# Fitting a nanobody to the strands and helices of an ABM domain

An exposed stretch of beta sheet beside a charged helix poses a mixed chemical problem. Greasy side chains need covering, backbone groups need hydrogen bond partners, and acids and bases must keep their water or find a countercharge. An ABM domain-containing protein from an Acidobacteriota bacterium offered such a site to a 125-residue nanobody.

The target sequence: MTAVIALVWMFDVRPDMTHDFERFYGADGDWTALSRRSRSFLGSSFLKDIASSSRYLLVEYWGEMVVYEKHVASFEKAIEALQRERDRFVLRMDAVGVFNALDTPDRKGPTWSRRGG

The starting nanobody: QVQLVESGGGSVQAGGSLRLSCAASGSIFRILTMGWFRQAPGKEREGVAALDRGSRRKYYADSVKGRFTVSLDNAKNTVYLQMNSLKPEDTALYYCAADPRVNRLPLDPSEYDYWGQGTQVTVSA

Predicted complex (target, then binder):
Amino acid sequence: MTAVIALVWMFDVRPDMTHDFERFYGADGDWTALSRRSRSFLGSSFLKDIASSSRYLLVEYWGEMVVYEKHVASFEKAIEALQRERDRFVLRMDAVGVFNALDTPDRKGPTWSRRGG
Amino acid sequence: QVQLVESGGGSVQAGGSLRLSCAASGSIFRILTMGWFRQAPGKEREGVAALDRGSRRKYYADSVKGRFTVSLDNAKNTVYLQMNSLKPEDTALYYCAADPRVNRLPLDPSEYDYWGQGTQVTVSA
Repeated sequence: MTAVIALVWMFDVRPDMTHDFERFYGADGDWTALSRRSRSFLGSSFLKDIASSSRYLLVEYWGEMVVYEKHVASFEKAIEALQRERDRFVLRMDAVGVFNALDTPDRKGPTWSRRGG
Repeated sequence: QVQLVESGGGSVQAGGSLRLSCAASGSIFRILTMGWFRQAPGKEREGVAALDRGSRRKYYADSVKGRFTVSLDNAKNTVYLQMNSLKPEDTALYYCAADPRVNRLPLDPSEYDYWGQGTQVTVSA
């Protein structure tokens, strides 16, 4: 049984560049496209603070930390370039940590169509 | 838990060169900024050079620009400080520091969570 890990970052973003930031880490963004190059990338939760329209949390899910580390090494120059682009949008960034993604009942991620029931 | 170990200090005559190394271990994910600081006897600790580990953006104190170069070997989790054209006023205990944040005041020692034990650099006239 393979444990899932979560890599967590927090960002404060320039208020005039939140659209570009959201695209960059969003489903069709360049960062996400690079993460998807690895079969060990399992998806992400990209969260916007309700109380602050320019503060975000990014959670990326990976199968193993060692595979994430090899991915970073394999794409070092591409990642460096993307991080320089990200710096144009970001005022502050914090590498919060690496966590085990514990099982919880019925967790499937955001499903707006299932709330009505 | 991040551990930092400095090496490469020593004695050199003015005009000489030294290369300091700082090897990081432990929770490497929590290292987004690395910096070099120094403290001479009777003086406050001051920022020398710093590097954003991801984007590789570099920062230098005015007193060392053009003479010192910070660099990173990401595969070895090691940051280097190449010190050229050394002056007696560069004599100090040099510390490596690391922090889980970026886009802060990278030469301000109060902004860093993790510290090494230091390595002595002595520059004689």

A script chose the edits and applied each set to the working design, the best one so far. All structures and binding effects here came from computation, not measurement. Residues are numbered sequentially along each chain, without an antibody numbering scheme.

## The loops along the target's strand

The first candidate combined R30T and L32G in the binder's first loop, CDR1, with R101F in CDR3. It showed greatly reduced predicted binding. Binder R30 had hydrogen bonded to the backbone of target A95 and V96, L32 had rested on target M93 and A95, and R101 had lain against target D94. The edited nanobody could not be placed reliably, perhaps because several supports along one strand changed together.

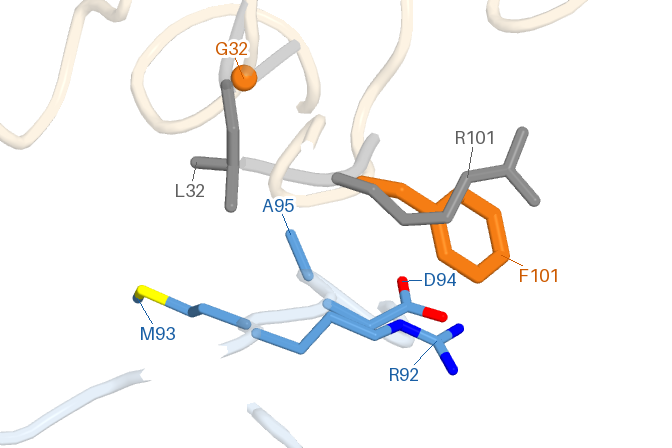
R101F and L32G laid onto the earlier pose, with old side chains in gray, new ones in orange, and target R92, M93, D94 and A95 in blue. Dashes in these pictures mark polar contacts in a single prediction; the text follows the consensus of the predictions, so the two can differ.

Against the same baseline, D52E and G54L in CDR2 with P100N in CDR3 sharply lowered predicted affinity. Binder D52 had sat near the like charge of target D87, G54 had grazed target E80 and Q83, and P100 had shared a backbone hydrogen bond with target A95. No convincing complex emerged. Replacing flexible glycine and rigid proline may have reshaped both loops.

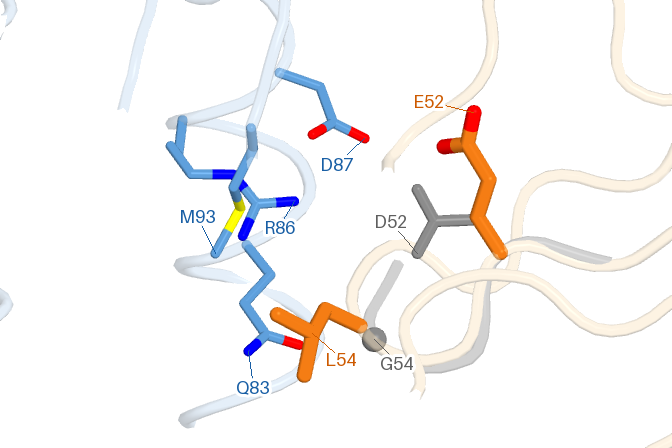
G54L and D52E superimposed on the earlier pose, with target Q83, R86, D87 and M93.

## CDR2 and the charged helix

For S55I and R56K in CDR2 with N103T in CDR3, the prediction was an improvement. Binder I55 kept serine's backbone hydrogen bond to target R84 and extended its packing from R84 to Q83, plausibly because isoleucine can cover the carbon stems of long polar side chains. The salt bridge from binder position 56 moved from target E76 to E80, while position 103 gave up a faint contact with target R92.

Elsewhere, binder D52 no longer sat near target D87, R30 gained packing with target G97, and F29 lost touch with target M65. No single edit could take the credit, and all three entered the working design.

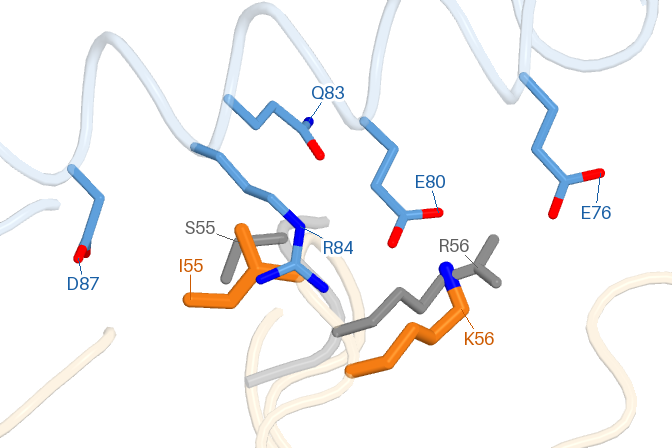
S55I and R56K with target E76, E80, Q83, R84 and D87.

## The hydrophobic patch and the surrounding loops

The variant carrying F29Y in CDR1, I55S and P100R showed much weaker modelled binding. Binder F29 had covered a nonpolar patch of target L7, W9, A95, G97 and V98, where tyrosine's hydroxyl may have lacked a partner. The candidate also removed the isoleucine on the target's helix and the proline beside its strand, and left no dependable structure to separate these effects.

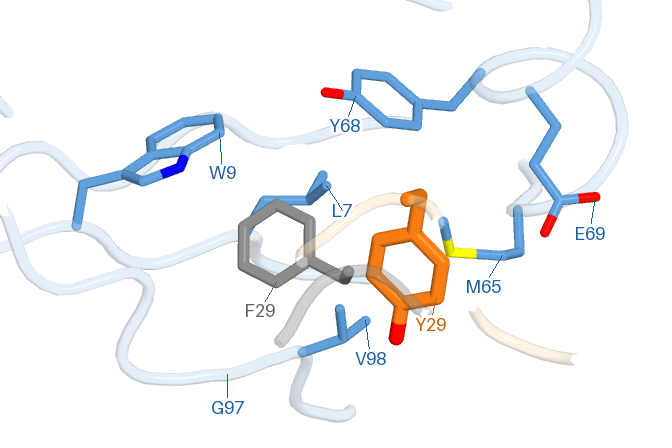
F29Y among target L7, W9, M65, Y68, E69, G97 and V98.

Relative to the working design, L105R alone in CDR3 steeply lowered predicted affinity. Binder L105 had made no lasting contact with the target, yet the arginine variant had no trustworthy binding geometry. The contacts did not explain the loss.

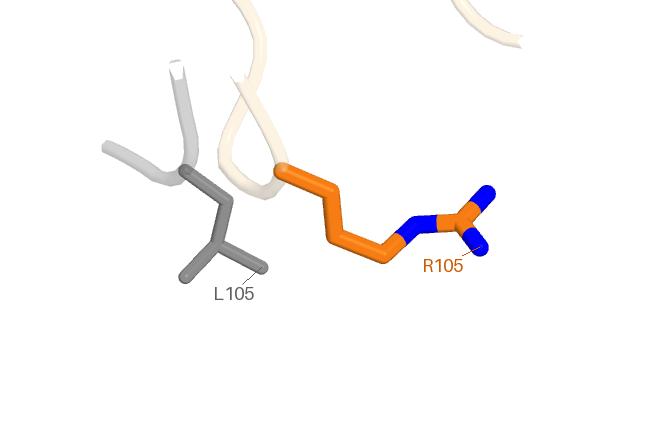
L105R, with no target residue near enough to be drawn.

The computed verdict on G54L, P100M and R101T was a large setback. Binder G54 had skimmed the target's helix, while P100 and R101 had met target A95 and D94. The new arrangement was uncertain. Methionine retains the backbone carbonyl that proline offers, so any harm at position 100 may have come through loop shape.

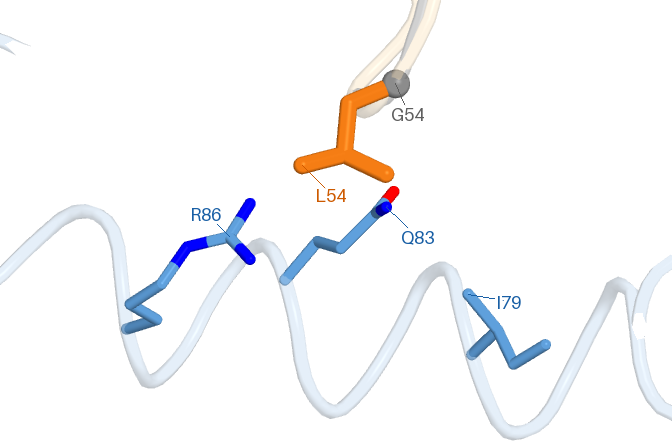
G54L overlaid on the earlier pose, with target I79, Q83 and R86.

The R30W, G54R and I55T candidate showed far poorer predicted binding. It replaced the binder arginine that bonded to the backbone of target A95 and V96, added a long side chain near target E80 and Q83, and made the residue lying on target Q83 and R84 smaller and more polar. No reliable fit was found. Tryptophan's rigid ring probably could not reproduce arginine's flexible hydrogen bonding, though the other edits may have mattered as much.

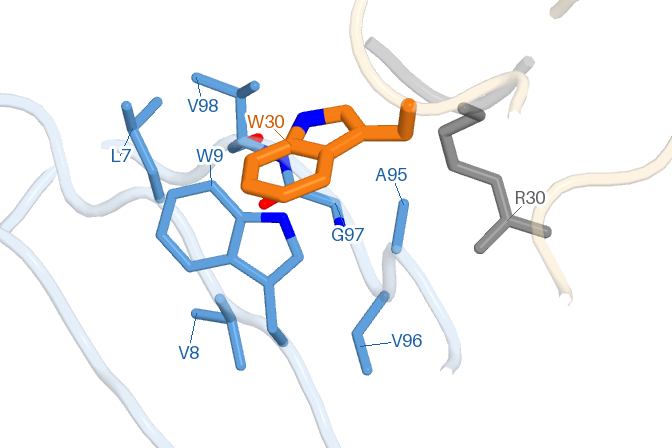
R30W set onto the earlier pose, with target L7 to W9 and A95 to V98.

Compared with the working design, F29V, I55K and R57L cut expected affinity heavily. Valine offered less surface than binder F29 had spread over the hydrophobic patch, lysine brought a positive charge where I55 had touched target R84, and leucine could not keep the salt bridge from CDR2's R57 to target D87. Any of these might explain why the complex could not be modelled with confidence.

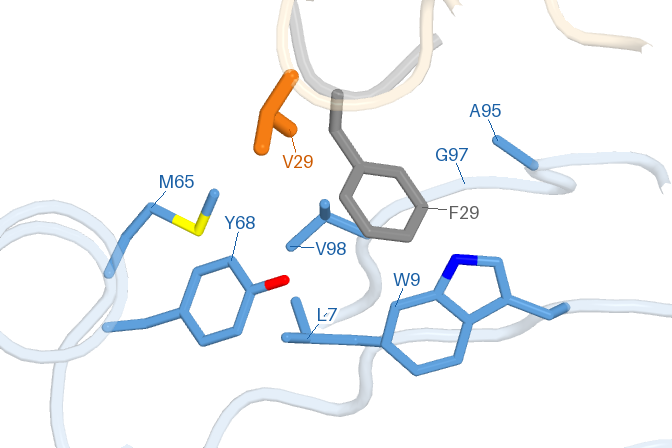
F29V on the earlier pose, with target L7, W9, M65, Y68, A95, G97 and V98.

L32K, I55F and R101L added up to a major predicted setback. Binder L32 had sat on target M93 and A95, nonpolar partners with little to offer a charged lysine. Phenylalanine may have been too bulky for the spot I55 occupied on the helix, and leucine removed the positive charge beside target D94. Without a credible pose, these remained inferences.

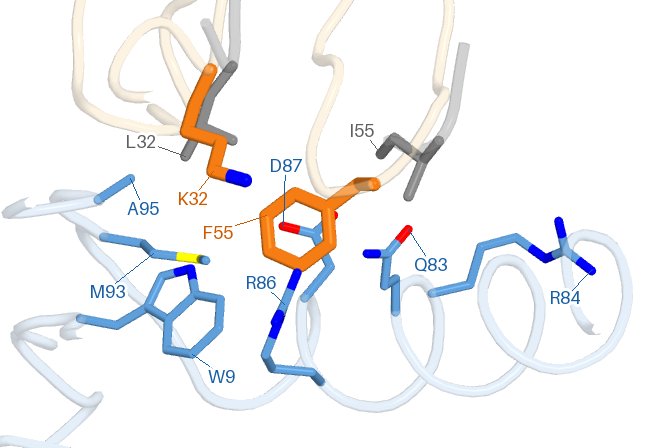
I55F and L32K with target W9, Q83, R84, R86, D87, M93 and A95.

The F29S, R30K and R57N variant showed a steep fall in computed binding. Serine stripped the binder's ring from the hydrophobic patch, and asparagine removed the charge paired with target D87. Lysine kept the charge at position 30 but lacked arginine's broad set of hydrogen bond donors for the target backbone. Where this nanobody would sit was unclear.

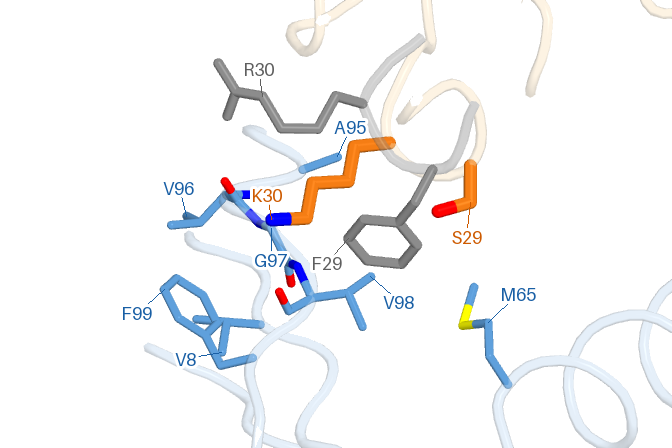
F29S and R30K placed on the earlier pose, with target V8, M65 and A95 to F99.

With the working design as the baseline, F29Y, I55V and R57T greatly lowered modelled affinity. The first two were modest changes, adding a hydroxyl at the patch and trimming a carbon at the helix, while threonine gave up the salt bridge to target D87. Again there was no dependable complex. Every replacement of binder R57 had fared badly, but always alongside a change to F29, so its own importance stayed unresolved.

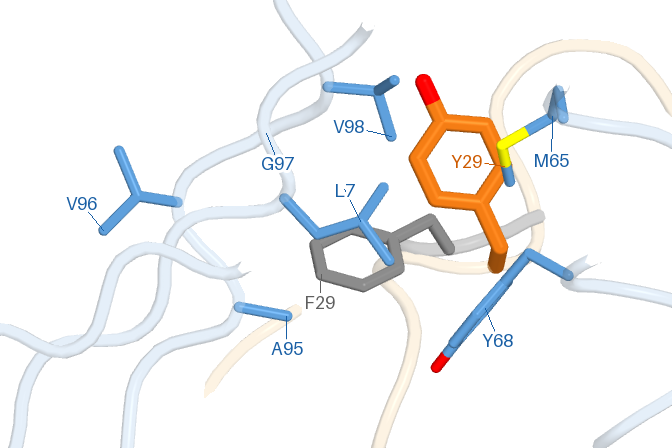
F29Y mapped onto the earlier pose, with target L7, M65, Y68 and A95 to V98.

## The margins of the interface

The predicted result of D52E in CDR2 with L105R and P106V in CDR3 was an improvement. None of these binder positions had held a steady target contact. Afterwards R105 and V106 still had none, and E52 sat near target D87, a like-charge pairing that would normally be unfavorable. However, binder V102 gained packing against target M93.

Because L105R alone had been so damaging, its effect apparently depended on its companions. Removing the adjacent proline may have let CDR3 settle differently, although no variant isolated that edit. All three were carried forward.

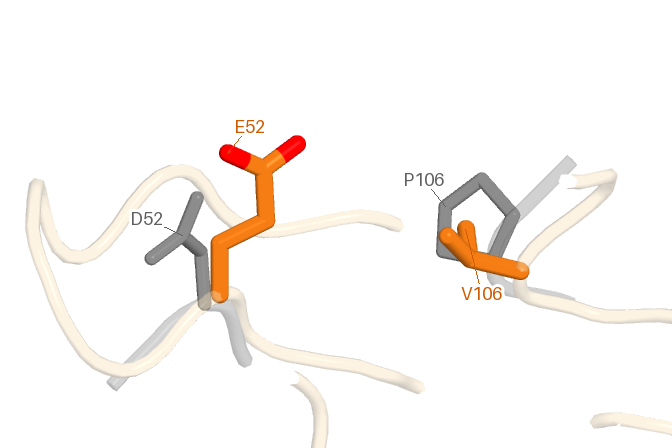
D52E and P106V, with no target residue within drawing distance.

The D99G variant, a single edit in CDR3, showed improved predicted binding. Neither aspartate nor glycine made a persistent target contact, but other binder residues responded: P100 now packed against target A95, R101 reached target R92, and F29 regained target M65, while V102 lost its packing with target M93. Glycine's freedom, or the removal of a charge, may have helped the loop lie along the strand. The edit joined the working design.

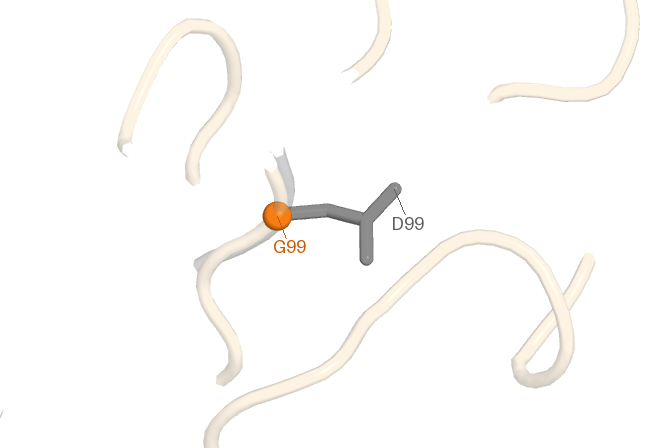
D99G, with no target residue close enough to appear.

## CDR1 and the face of the sheet

Set against that design, F29L with T103Q and R105Y in CDR3 lowered predicted affinity by a wide margin. Binder L29 kept target M65 and V98 and picked up Y68, but lost L7, W9, A95 and G97. Binder Q103 turned a glancing contact into a hydrogen bond and packing with target R92, and Y105, itself out of steady contact, removed a like charge near that same arginine. Binder R30 also gained packing with target A95, while R101 lost it with target R92. The gains seemed too small to repay the poorer coverage of the hydrophobic patch.

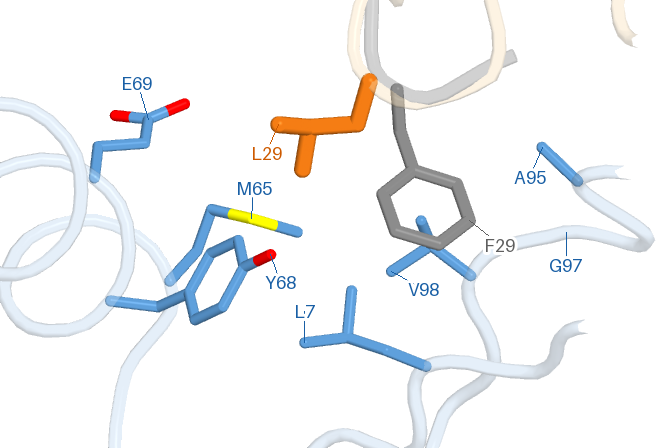
F29L with target L7, M65, Y68, E69, A95, G97 and V98.

For R30E, L32V and K56R, the computed outcome was a severe setback. Binder E30 lost the hydrogen bonds to target A95 and V96 and only brushed G97, consistent with a carboxylate being unable to donate to backbone carbonyls. The shorter V32 held target M93 but not A95. Binder R56 lost the salt bridge to target E80 and scarcely reached E76, although arginine had bridged to E76 in the starting design. Binder F29, I55 and R101 also lost packing with target M65, D87 and R92, respectively.

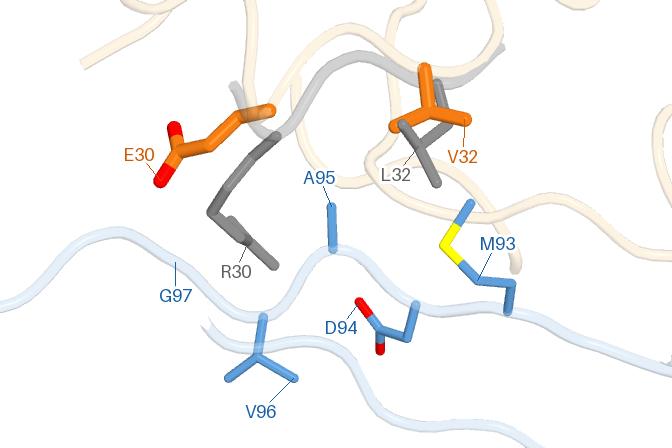
R30E and L32V with target M93, D94, A95, V96 and G97.

## The interface as a whole

The best design carried D52E, S55I, R56K, D99G, N103T, L105R and P106V. It was predicted to bind far better than the starting nanobody, with a confidently modelled interface.

Its sequence: QVQLVESGGGSVQAGGSLRLSCAASGSIFRILTMGWFRQAPGKEREGVAALERGIKRKYYADSVKGRFTVSLDNAKNTVYLQMNSLKPEDTALYYCAAGPRVTRRVLDPSEYDYWGQGTQVTVSA

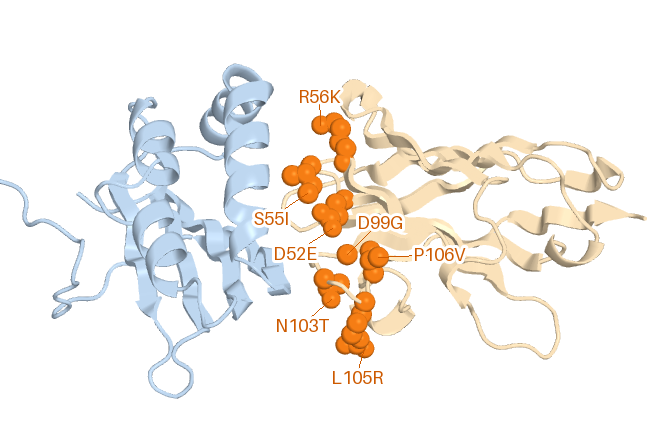
The whole final complex, with the target in pale blue, the binder in pale orange and side chains that differ from the start as orange spheres.

On the target's sheet, the predictions favored a binder with a nonpolar aromatic ring at 29, an arginine at 30 to bond with the backbone of target A95 and V96, and a leucine at 32 to span target M93 and A95. Binder P100 and V102 paired backbone to backbone with that strand, while R101 lay on target R92 and D94, and binder E111 formed a salt bridge with R92. Glycine at binder position 99 was the only gain traced to a single edit, and it apparently acted indirectly.

On the helix, they favored a branched hydrophobic residue, binder I55, across target Q83, R84 and D87, with positive K56 and R57 paired to target E80 and D87. Like charges at the margin, binder E52 and R105, were tolerated in combination with V106.

The predictions went against candidates that shrank binder F29 or L32 or made them more polar, or that replaced R30, G54, I55, R57, P100 or R101. Those edits always came in groups, so the evidence supported preserving the arrangement as a whole more firmly than any one residue in it.